Fitting an antibody Fv to a YhbY family RNA-binding protein

The surface this antibody covers centres on a helix that mixes acidic and hydrophobic side chains, flanked by an exposed stretch of backbone and a patch of charged residues. It belongs to a YhbY family RNA-binding protein from Methylomicrobium lacus. All structures and outcomes here are computed by comparing predicted complexes, and none is measured.

The target sequence is: MNSTDKKQLRAEAHSQKPVIMIGQAGLTPAVLAEIEIALDCHELLKVRIRAEREDRQRISQEIIASTGAELIQMIGQIAVLYRSNPEKRIKKEAPIKKSKPKPKPKPKPKPKKDFTNRW

The starting Fv is: VH: EVQLVESGGGVVQPGGSLRLSCAASGFTVSDYWMHWVRQAPGKGLEWVSVIGMSSSRIYYADSVKGRFSISRDDSKNSLYLQMNSLRTEDTALYYCAKMYIEYDYDLGSLHIALDVWGQGTTVTVSS VL: QSVLTQPPSASGTPGQRVTISCSGSSSNIGGSGVNWYQQLPGTAPKLLIYSNNYRASGVPDRFSGSKSGTSASLAISGLQSEDEADYYCAAILLLGNNVFGGGTKLTVL

Folding the sequences together gives this model.
């Protein structure tokens, strides 16, 4: 990926909230599975790595090696990852949802959270 | 009306092959991670395989690696499982299932589950 | 073999509260959410609980889930005869062995 493409991805990522947090358990097979699914769905992904600097570097390298994602940017605890999904892009060239100049994306509604979800 | 319908099951001898189909309606298969899950008679659920939105994101259970191949055909909105070198322990009811995915930015995680299942198609491997 | 362990059976009488356990490890339950599926006799599985404690659409309040460390639990309060089914916990794991627990047959006495 060239530097112009990386600059565009950093700009797009700026307003996104982190999608996946890596906490006390670290980078487990289950967390890697979540990252794989998220990259396949979004291509561009923010991961918060709650660890010290040396551990953050090691964990980010492990994610890259395991997923084949490219590290676009590292800001503090946030790793910005990108992995192209050309099959998704081809399918999305079909007739358009009305794409307009955007405010920040809102989080998806949490359809089950409106129910009695305080357990 | 979201629905999955499996077909292609049957009786084969050990070493034989079968191709299972799963036809989807009410949603586009390529928009979701799609699974095969099987259940041997009187036994529990066993995950078999998954294909992601990207065709390069394919995973198999160790018990079927090298023998089974998952695929999809977007023009037919269908999922497939090619089963080769079948063994008696592959005898089961085979389900296809759709993965539900929702982002929870407050929790920093995904909500992930198999929210839609077919009724299954029966595979019997016997001499 | 399953990476998640469930008791093979559980039982209760109508109106009672029953819990079904699911034991895993830091590799699965410790790092990710747990789902629960209900399978009534002769039917396909149905999603019951996702992400530890969220109920799927149409699931009654008497079903609840929880997770602590590497263990999860499904609780059924106000037990009814129609709750007689097999119950499976599941984790998200794309590599290796079976992501479903072995299943628990719940009998309503």
């Amino acid at each position: 990926m060239n530097s112009t493409d990386k600059k565009q991805l950093r700009a797009e990522a700026h307003s996104q909230k982190p999608v996946i947090m890596i906490g006390q358990a670290g980078l487990t097979p289950a967390v890697l599975a979540e990252i794989e699914i998220a990259l396949d769905c979004h291509e561009l992904l923010k991961v918060r790595i709650r660890a010290e600097r040396e551990d953050r570097q090691r964990i980010s390298q492990e994610i890259i090696a395991s997923t084949g994602a490219e590290l676009i940017q590292m800001i503090g605890q946030i790793a910005v990852l990108y992995r192209s999904n050309p099959e998704k892009r081809i399918k999305k060239e079909a007739p358009i949802k009305k794409s307009k100049p955007k405010p920040k994306p809102k989080p998806k509604p949490k359809p089950k959270k409106d129910f009695t979800n305080r357990w | 009306e979201v629905q999955l319908v499996e077909s292609g099951g049957g009786v084969v001898q050990p070493g034989g092959s079968l191709r299972l189909s799963c036809a989807a309606s009410g949603f586009t298969v390529s928009d979701y991670w799609m699974h095969w899950v099987r259940q041997a008679p009187g036994k529990g659920l066993e995950w078999v395989s998954v294909i992601g939105m990207s065709s390069s994101r394919i995973y198999y259970a160790d018990s079927v690696k090298g023998r089974f191949s998952i695929s999809r055909d977007d023009s037919k909105n269908s999922l497939y499982l090619q089963m080769n070198s079948l063994r008696t322990e592959d005898t089961a009811l085979y389900y296809c299932a759709k993965m539900y995915i929702e982002y929870d930015y407050d929790l920093g995680s995904l909500h992930i589950a198999l929210d839609v299942w077919g009724q299954g198609t029966t595979v019997t491997v016997s001499s | 073999q399953s990476v998640l362990t469930q008791p093979p059976s559980a039982s209760g009488t109508p109106g009672q509260r029953v819990t079904i356990s699911c034991s895993g490890s830091s590799s699965n339950i410790g790092g990710s959410g747990v789902n629960w599926y209900q399978q009534l006799p002769g039917t396909a599985p149905k999603l019951l609980i996702y992400s530890n404690n969220y109920r799927a659409s149409g699931v009654p309040d008497r079903f609840s889930g929880s997770k602590s460390g590497t263990s999860a639990s499904l609780a059924i309060s106000g037990l009814q005869s129609e709750d007689e089914a097999d119950y499976y916990c599941a984790a998200i794991l794309l590599l290796g062995n079976n992501v479903f627990g072995g299943g628990t047959k719940l009998t309503v006495l």

Antibody residues carry H: for the heavy chain or L: for the light, and target residues have no prefix. Numbering runs sequentially along each chain, without an antibody scheme.

At the start, CDR-H1 and CDR-H2 meet the helix around Glu36 and Asp40, CDR-H3 covers Ile37 and pairs with the backbone of Val19 and Met21, and the light chain rests near Pro29 and Ala30. Each step is made on the reference, the best design so far.

The first step, H:L110H, is predicted to tighten the antibody's hold relative to the starting design. In CDR-H3, H:Leu110 packs on Glu34 and Ile37, with a backbone hydrogen bond to Glu34. Histidine keeps that bond, trades Ile37 for Ile20, and adds hydrogen bonds to Glu34 and His42. As the pose shifts, H:Ile112 settles on Glu34 and Ile37, while H:Tyr103 leaves His42 and H:Tyr105 leaves Val19. The gain plausibly comes from satisfying polar partners while a neighbour keeps Ile37 covered. This becomes the reference.

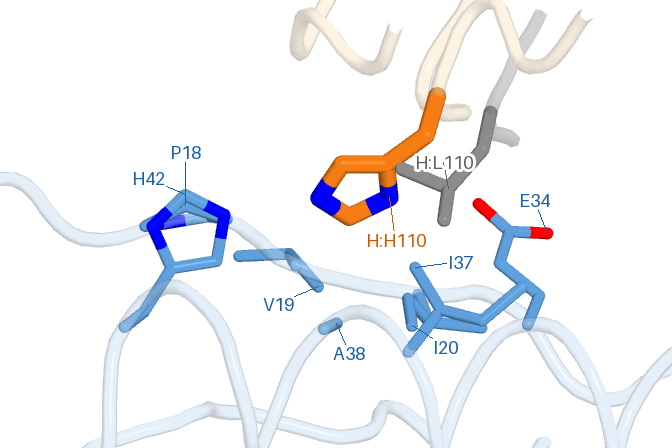
H:L110H near Ile20, Glu34, Ile37 and His42, with the old side chain gray, the new one orange and target residues blue. Dashes in these pictures mark polar contacts in a single prediction; the description keeps to bonds found in a majority of the models.

Predicted binding after H:D106N is worse than that of the reference. H:Asp106, in CDR-H3, only grazes Lys108, and asparagine finds no lasting partner. H:His110 also slides from Ile20 to Val19. Losing a negative charge near the lysine-rich tail may matter, but so faint a contact explains little. The aspartate stays.

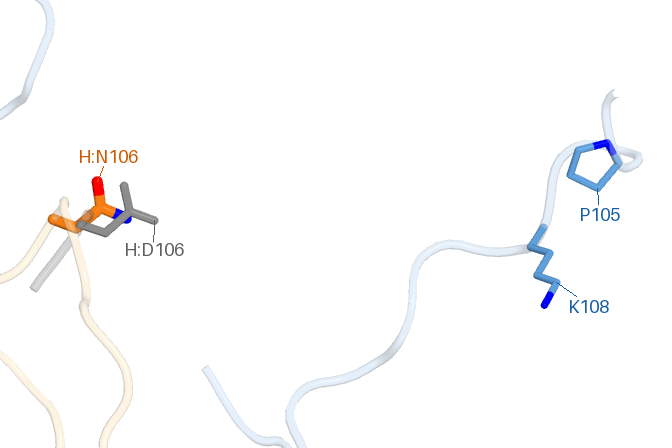
H:D106N with Pro105 and Lys108 of the target.

If H:S54G+H:Y103L is tested, it is expected to come out far behind the reference. H:Ser54 in CDR-H2 makes a backbone hydrogen bond to Asp40, which fades to a glancing contact with glycine, and H:Ser55 loses its bonds to Glu87. H:Tyr103 packs on Pro18 and Val19 and bonds to the Val19 backbone, whereas leucine, lacking a hydroxyl, moves to Ala38 and His42. H:Tyr105 gains contacts, but H:His110 loses its backbone bond to Glu34. Both loops give up polar anchors, so neither substitution can be blamed alone, and neither is kept.

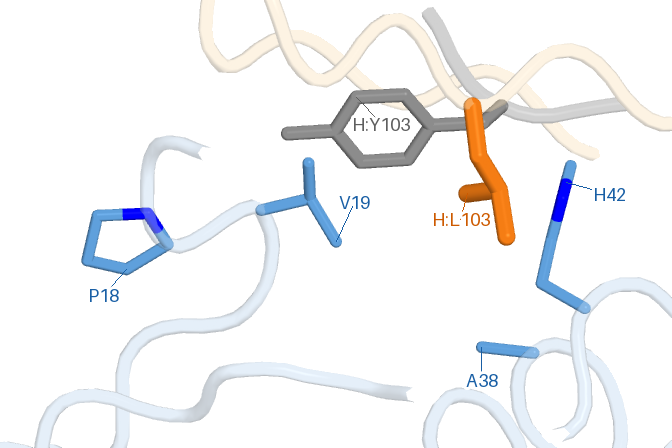
H:Y103L among Pro18, Val19, Ala38 and His42.

H:Y32S+H:S54K leaves the modelled hold far looser, and the antibody can no longer be placed reliably. In the reference, H:Tyr32 of CDR-H1 lies against Trp119 and H:Ser54 bonds to Asp40. Serine removes an aromatic surface, while lysine brings length and positive charge near a target segment rich in basic residues. Either could be responsible, and both are dropped.

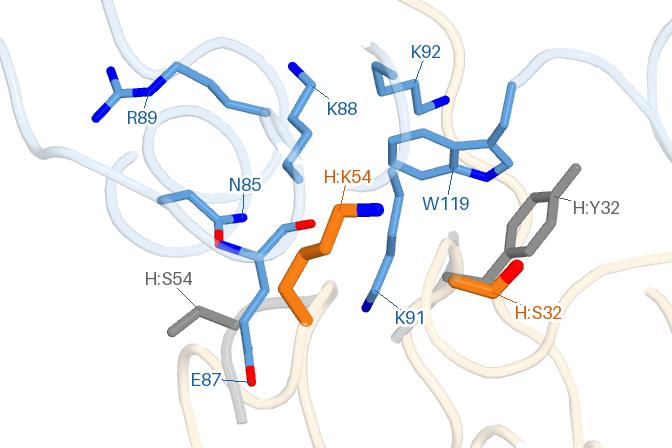
H:S54K and H:Y32S laid onto the reference pose, with Asn85, Glu87, Lys88, Lys91 and Trp119.

Computed binding after H:I101V+H:H110L is on par with that of the reference. In CDR-H3, the shorter valine keeps Ile37 but no longer reaches Cys41. Leucine gives up the histidine's side-chain hydrogen bonds and returns to Ile37, while H:Tyr103 regains His42 and H:Tyr105 regains Val19. The loop seems to have two workable arrangements, although the paired substitutions could mask each other's effects. The reference keeps H:Ile101 and H:His110.

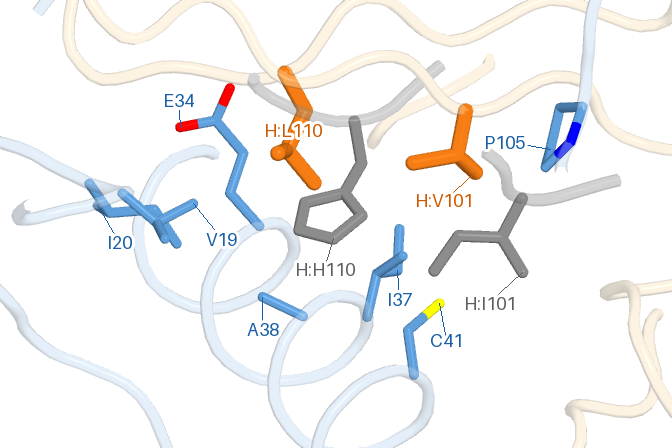
H:H110L and H:I101V beside Ile20, Glu34, Ile37 and Cys41.

H:G108E+L:G31S should, by prediction, come out ahead of the reference. Both glycines only brush the target. In CDR-H3, H:Glu108 pairs backbone to backbone with Met21, packs against it and forms a salt bridge with Arg48. In CDR-L1, L:Ser31 packs on Thr28 and hydrogen bonds to it. Each new side chain finds a complementary partner, so both may contribute, and the pair is carried forward.

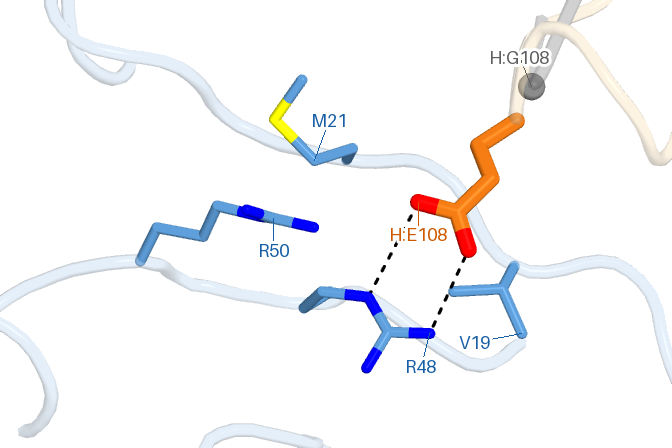
H:G108E with Val19, Met21, Arg48 and Arg50.

H:W33T greatly loosens the predicted hold, leaving no dependable model of the complex. H:Trp33 in CDR-H1 packs on Ile37 and Asp40 and donates a hydrogen bond to Asp40. An indole suits this spot because it offers a broad nonpolar face and a donor together, and threonine is probably too short to do either job. The tryptophan is retained.

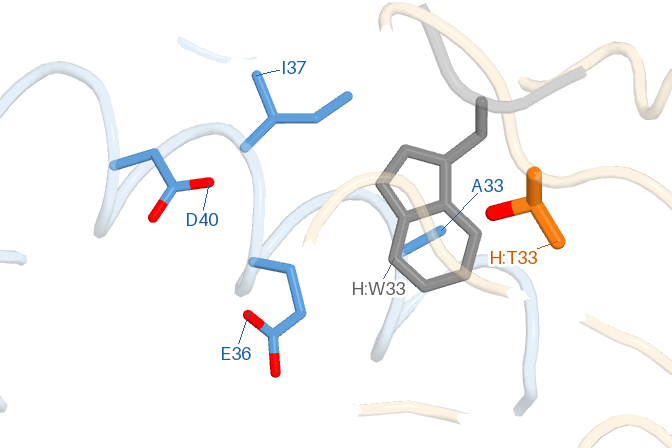
H:W33T facing Ala33, Glu36, Ile37 and Asp40.

Binding after H:M53L+H:Y103F is predicted to fall short of the reference. Leucine in CDR-H2 reproduces the methionine's backbone bond to Asp40 and its packing on Asp40 and Cys41. Phenylalanine keeps Val19 but loses Pro18 and the tyrosine's hydrogen bond, moving toward Ala38 and His42, and H:Ile112 comes off Glu34. The visible changes point to H:103, though the substitutions are not tested apart. Both are set aside.

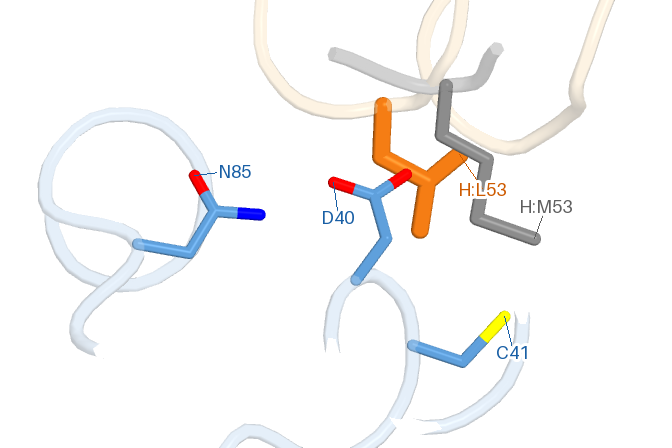
H:M53L next to Asp40, Cys41 and Asn85.

H:Y103P+H:H110L+L:S31D is expected to finish ahead of the reference. Proline abandons Pro18 and Val19 and packs on Trp119, at the end of the target's tail. H:Leu110 also meets Trp119, along with Glu34, Ile37 and Ala38, and keeps the backbone bond to Glu34. H:Tyr105 hydrogen bonds to Trp119 and packs on Lys17 and Val19, while L:Asp31 preserves the serine's contacts with Thr28. H:Ser109 and H:Ile112 lose contacts with Glu34.

A small hydrophobic cluster around Trp119 may outweigh the lost hydrogen bonds, which would mean that the tyrosine hydroxyl at H:103 is dispensable once the loop has other support. No single substitution can take the credit, and a contact with such a flexible-looking tail deserves caution. All three enter the reference.

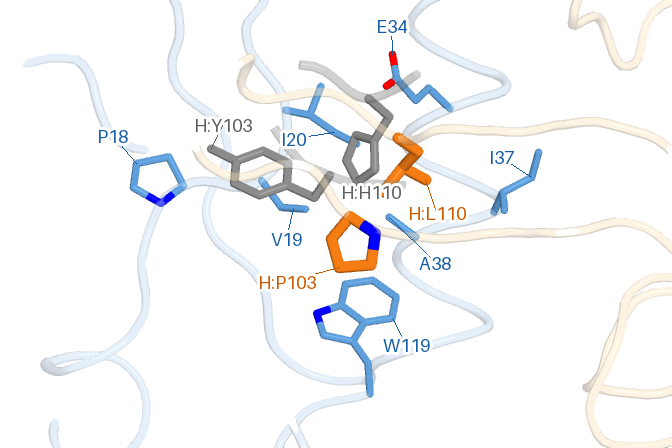
H:H110L and H:Y103P with Val19, Glu34, Ile37, Ala38 and Trp119.

H:R57L leaves the computed hold far looser, with no trustworthy pose. H:Arg57 in CDR-H2 forms a salt bridge with Glu36, though it also sits close to the like charge of Arg83. Leucine removes both the attraction and the repulsion, and the result suggests that the attraction matters much more. The arginine stays.

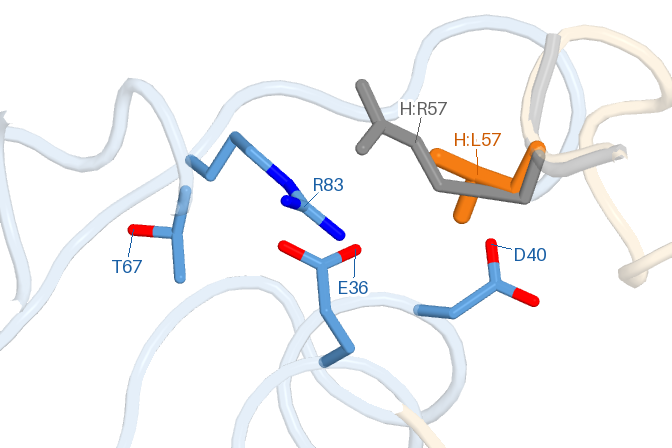
H:R57L laid onto the reference pose, near Glu36, Asp40, Thr67 and Arg83.

Modelled binding after H:W33N is far worse than that of the reference, and the complex again fails to settle. Asparagine can donate a hydrogen bond, but it lacks the reach and surface with which H:Trp33 covers Ile37 and Asp40. Together with the threonine result, this suggests that polarity alone cannot replace the ring. The reference is unchanged.

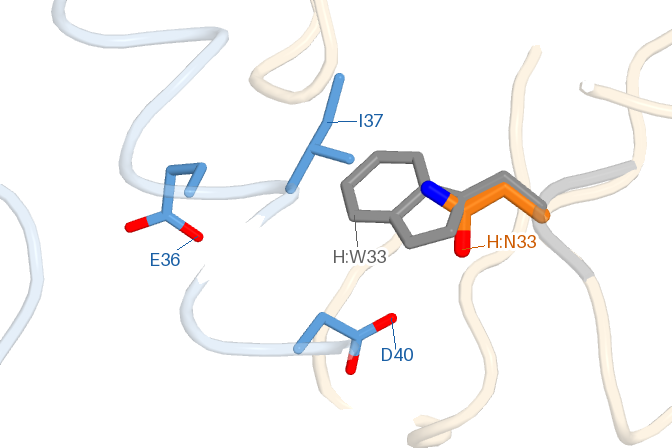
H:W33N laid onto the reference pose, opposite Glu36, Ile37 and Asp40.

H:R57D+H:Y105Q is predicted to land far behind the reference, without a convincing placement. Aspartate would put a negative charge where the arginine pairs with Glu36. Glutamine removes the ring that packs on Lys17, Val19 and Phe115, and the hydroxyl that bonds to Trp119. Since losing H:Arg57 is already enough to undo the pose, the cost at H:105 cannot be judged. Neither is adopted.

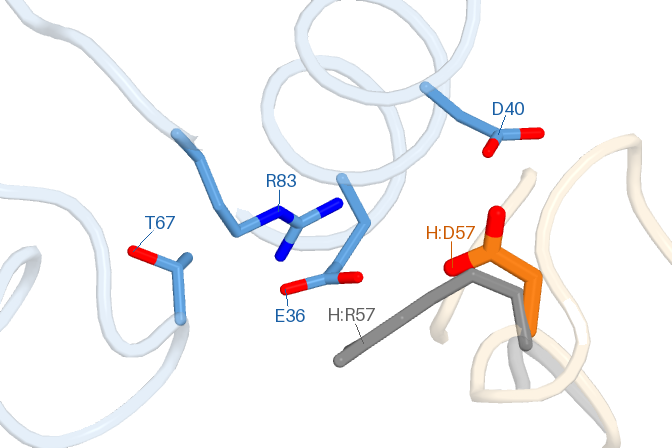
H:R57D laid onto the reference pose, with Glu36, Asp40 and Arg83.

H:L110V+H:D115G+L:Y54E loosens the predicted hold. Valine packs only on Ile20, giving up the leucine's backbone bond to Glu34 and its packing on the helix and Trp119. H:Ile101 moves onto Trp119 and H:Ile112 onto Glu34, apparently without making up the loss. H:115 in CDR-H3 and L:54 in CDR-L2 have no persistent target contact before or after. The shorter side chain at H:110 is the likeliest cause, but the other two could affect loop shape. All are discarded.

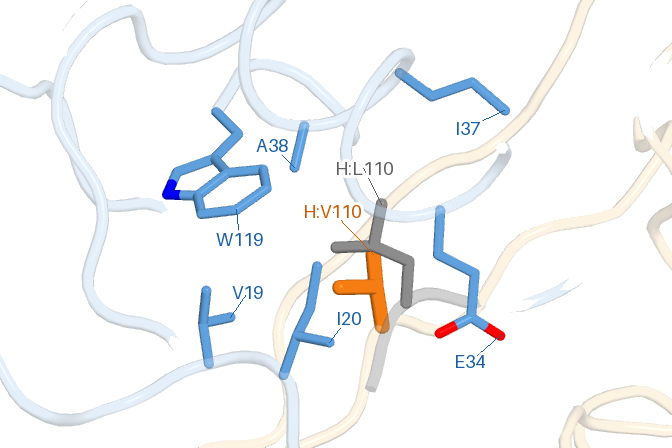
H:L110V among Ile20, Glu34, Ile37, Ala38 and Trp119.

Computed binding after H:D104R+L:L94F+L:L95I is worse than that of the reference. None of the original residues holds the target steadily, nor does the new arginine in CDR-H3. In CDR-L3, L:Phe94 skims Pro29 and Ala33, and L:Ile95 packs on Ala33 and Glu36. H:Glu108 gains packing around Ile20, while L:Leu93 loses Ala30. These contacts do not readily explain the decline, and the reference stands.

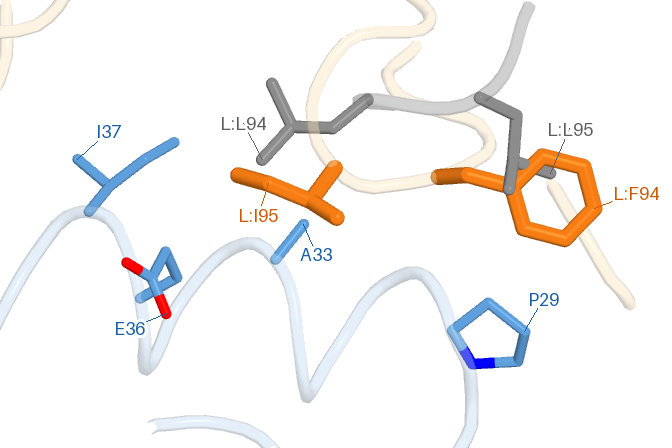
L:L95I and L:L94F near Pro29, Ala33, Glu36 and Ile37, with the earlier antibody laid onto the new pose.

H:F27P+H:L110W should come out far behind the reference, according to the prediction. Tryptophan keeps the backbone bond to Glu34 and spreads over Val19, Ile20, Ala38, Cys41 and His42, but leaves Ile37 and Trp119. The pose shifts and H:Ser55 loses Glu87. H:27 has no steady target contact in either form, yet phenylalanine there commonly supports the fold of CDR-H1. An oversized ring, a distorted loop or both could be at work, and neither substitution is kept.

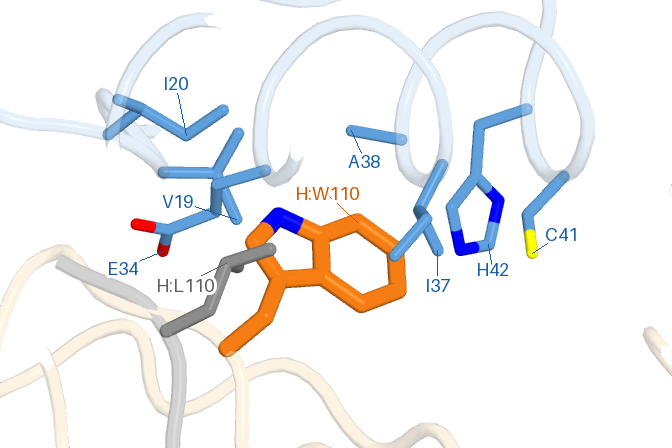
H:L110W against Val19, Ile20, Glu34, Ile37, Ala38, Cys41 and His42.

H:S54N+H:L110N+L:I92D leaves the modelled hold far looser, and no credible pose emerges. One asparagine alters the CDR-H2 turn that bonds to Asp40, and the other replaces the leucine packed against Ile37, Ala38 and Trp119. L:Ile92 makes no regular target contact, but a charge there might disturb the packing of CDR-L3. These possibilities cannot be separated, and the variant is dropped.

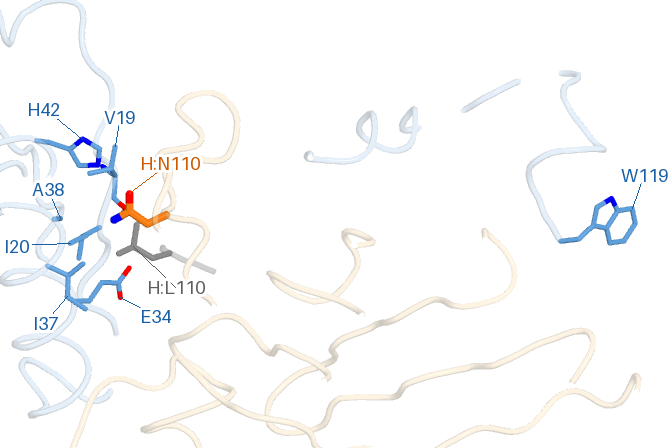
H:L110N with Glu34, Ile37, Ala38, His42 and Trp119.

The best design overall is the reference established by H:Y103P+H:H110L+L:S31D. It differs from the start by H:Y103P+H:G108E+L:G31D, with H:110 back at leucine. It is predicted to bind far better than the starting Fv, and its interface is modelled with confidence.

Its sequence is: VH: EVQLVESGGGVVQPGGSLRLSCAASGFTVSDYWMHWVRQAPGKGLEWVSVIGMSSSRIYYADSVKGRFSISRDDSKNSLYLQMNSLRTEDTALYYCAKMYIEPDYDLESLHIALDVWGQGTTVTVSS VL: QSVLTQPPSASGTPGQRVTISCSGSSSNIGDSGVNWYQQLPGTAPKLLIYSNNYRASGVPDRFSGSKSGTSASLAISGLQSEDEADYYCAAILLLGNNVFGGGTKLTVL

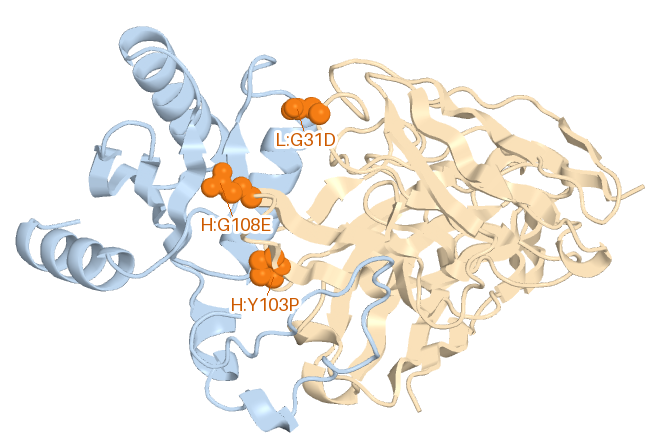
The final complex, with the target pale blue, the antibody pale orange and side chains that differ from the start as orange spheres.

The predictions favor a binder anchored on the target's helix, with a large aromatic donor at H:33 for Ile37 and Asp40 and a positive side chain at H:57 for Glu36. These have the clearest support, since single substitutions at either position undo the pose. The favored design also keeps the CDR-H2 hydrogen bonds to Asp40 and Glu87, and H:Ile101 over Ile37 and Cys41. At H:110 it wants a medium-sized residue whose backbone bonds to Glu34, either histidine with polar partners or leucine alongside H:Pro103 and H:Tyr105 around Trp119. At the edges, the models prefer an acid at H:108 for Arg48, backbone pairing with Val19 and Met21, and a small polar residue at L:31 for Thr28.

They argue against shrinking H:Trp33 or removing the charge of H:Arg57 or H:Asp106. Replacing H:Ser54, or putting valine, tryptophan or asparagine at H:110, also looks unfavorable, though these are seen only in combinations. Extra contacts alone do not ensure better predicted binding, especially when existing anchors are lost.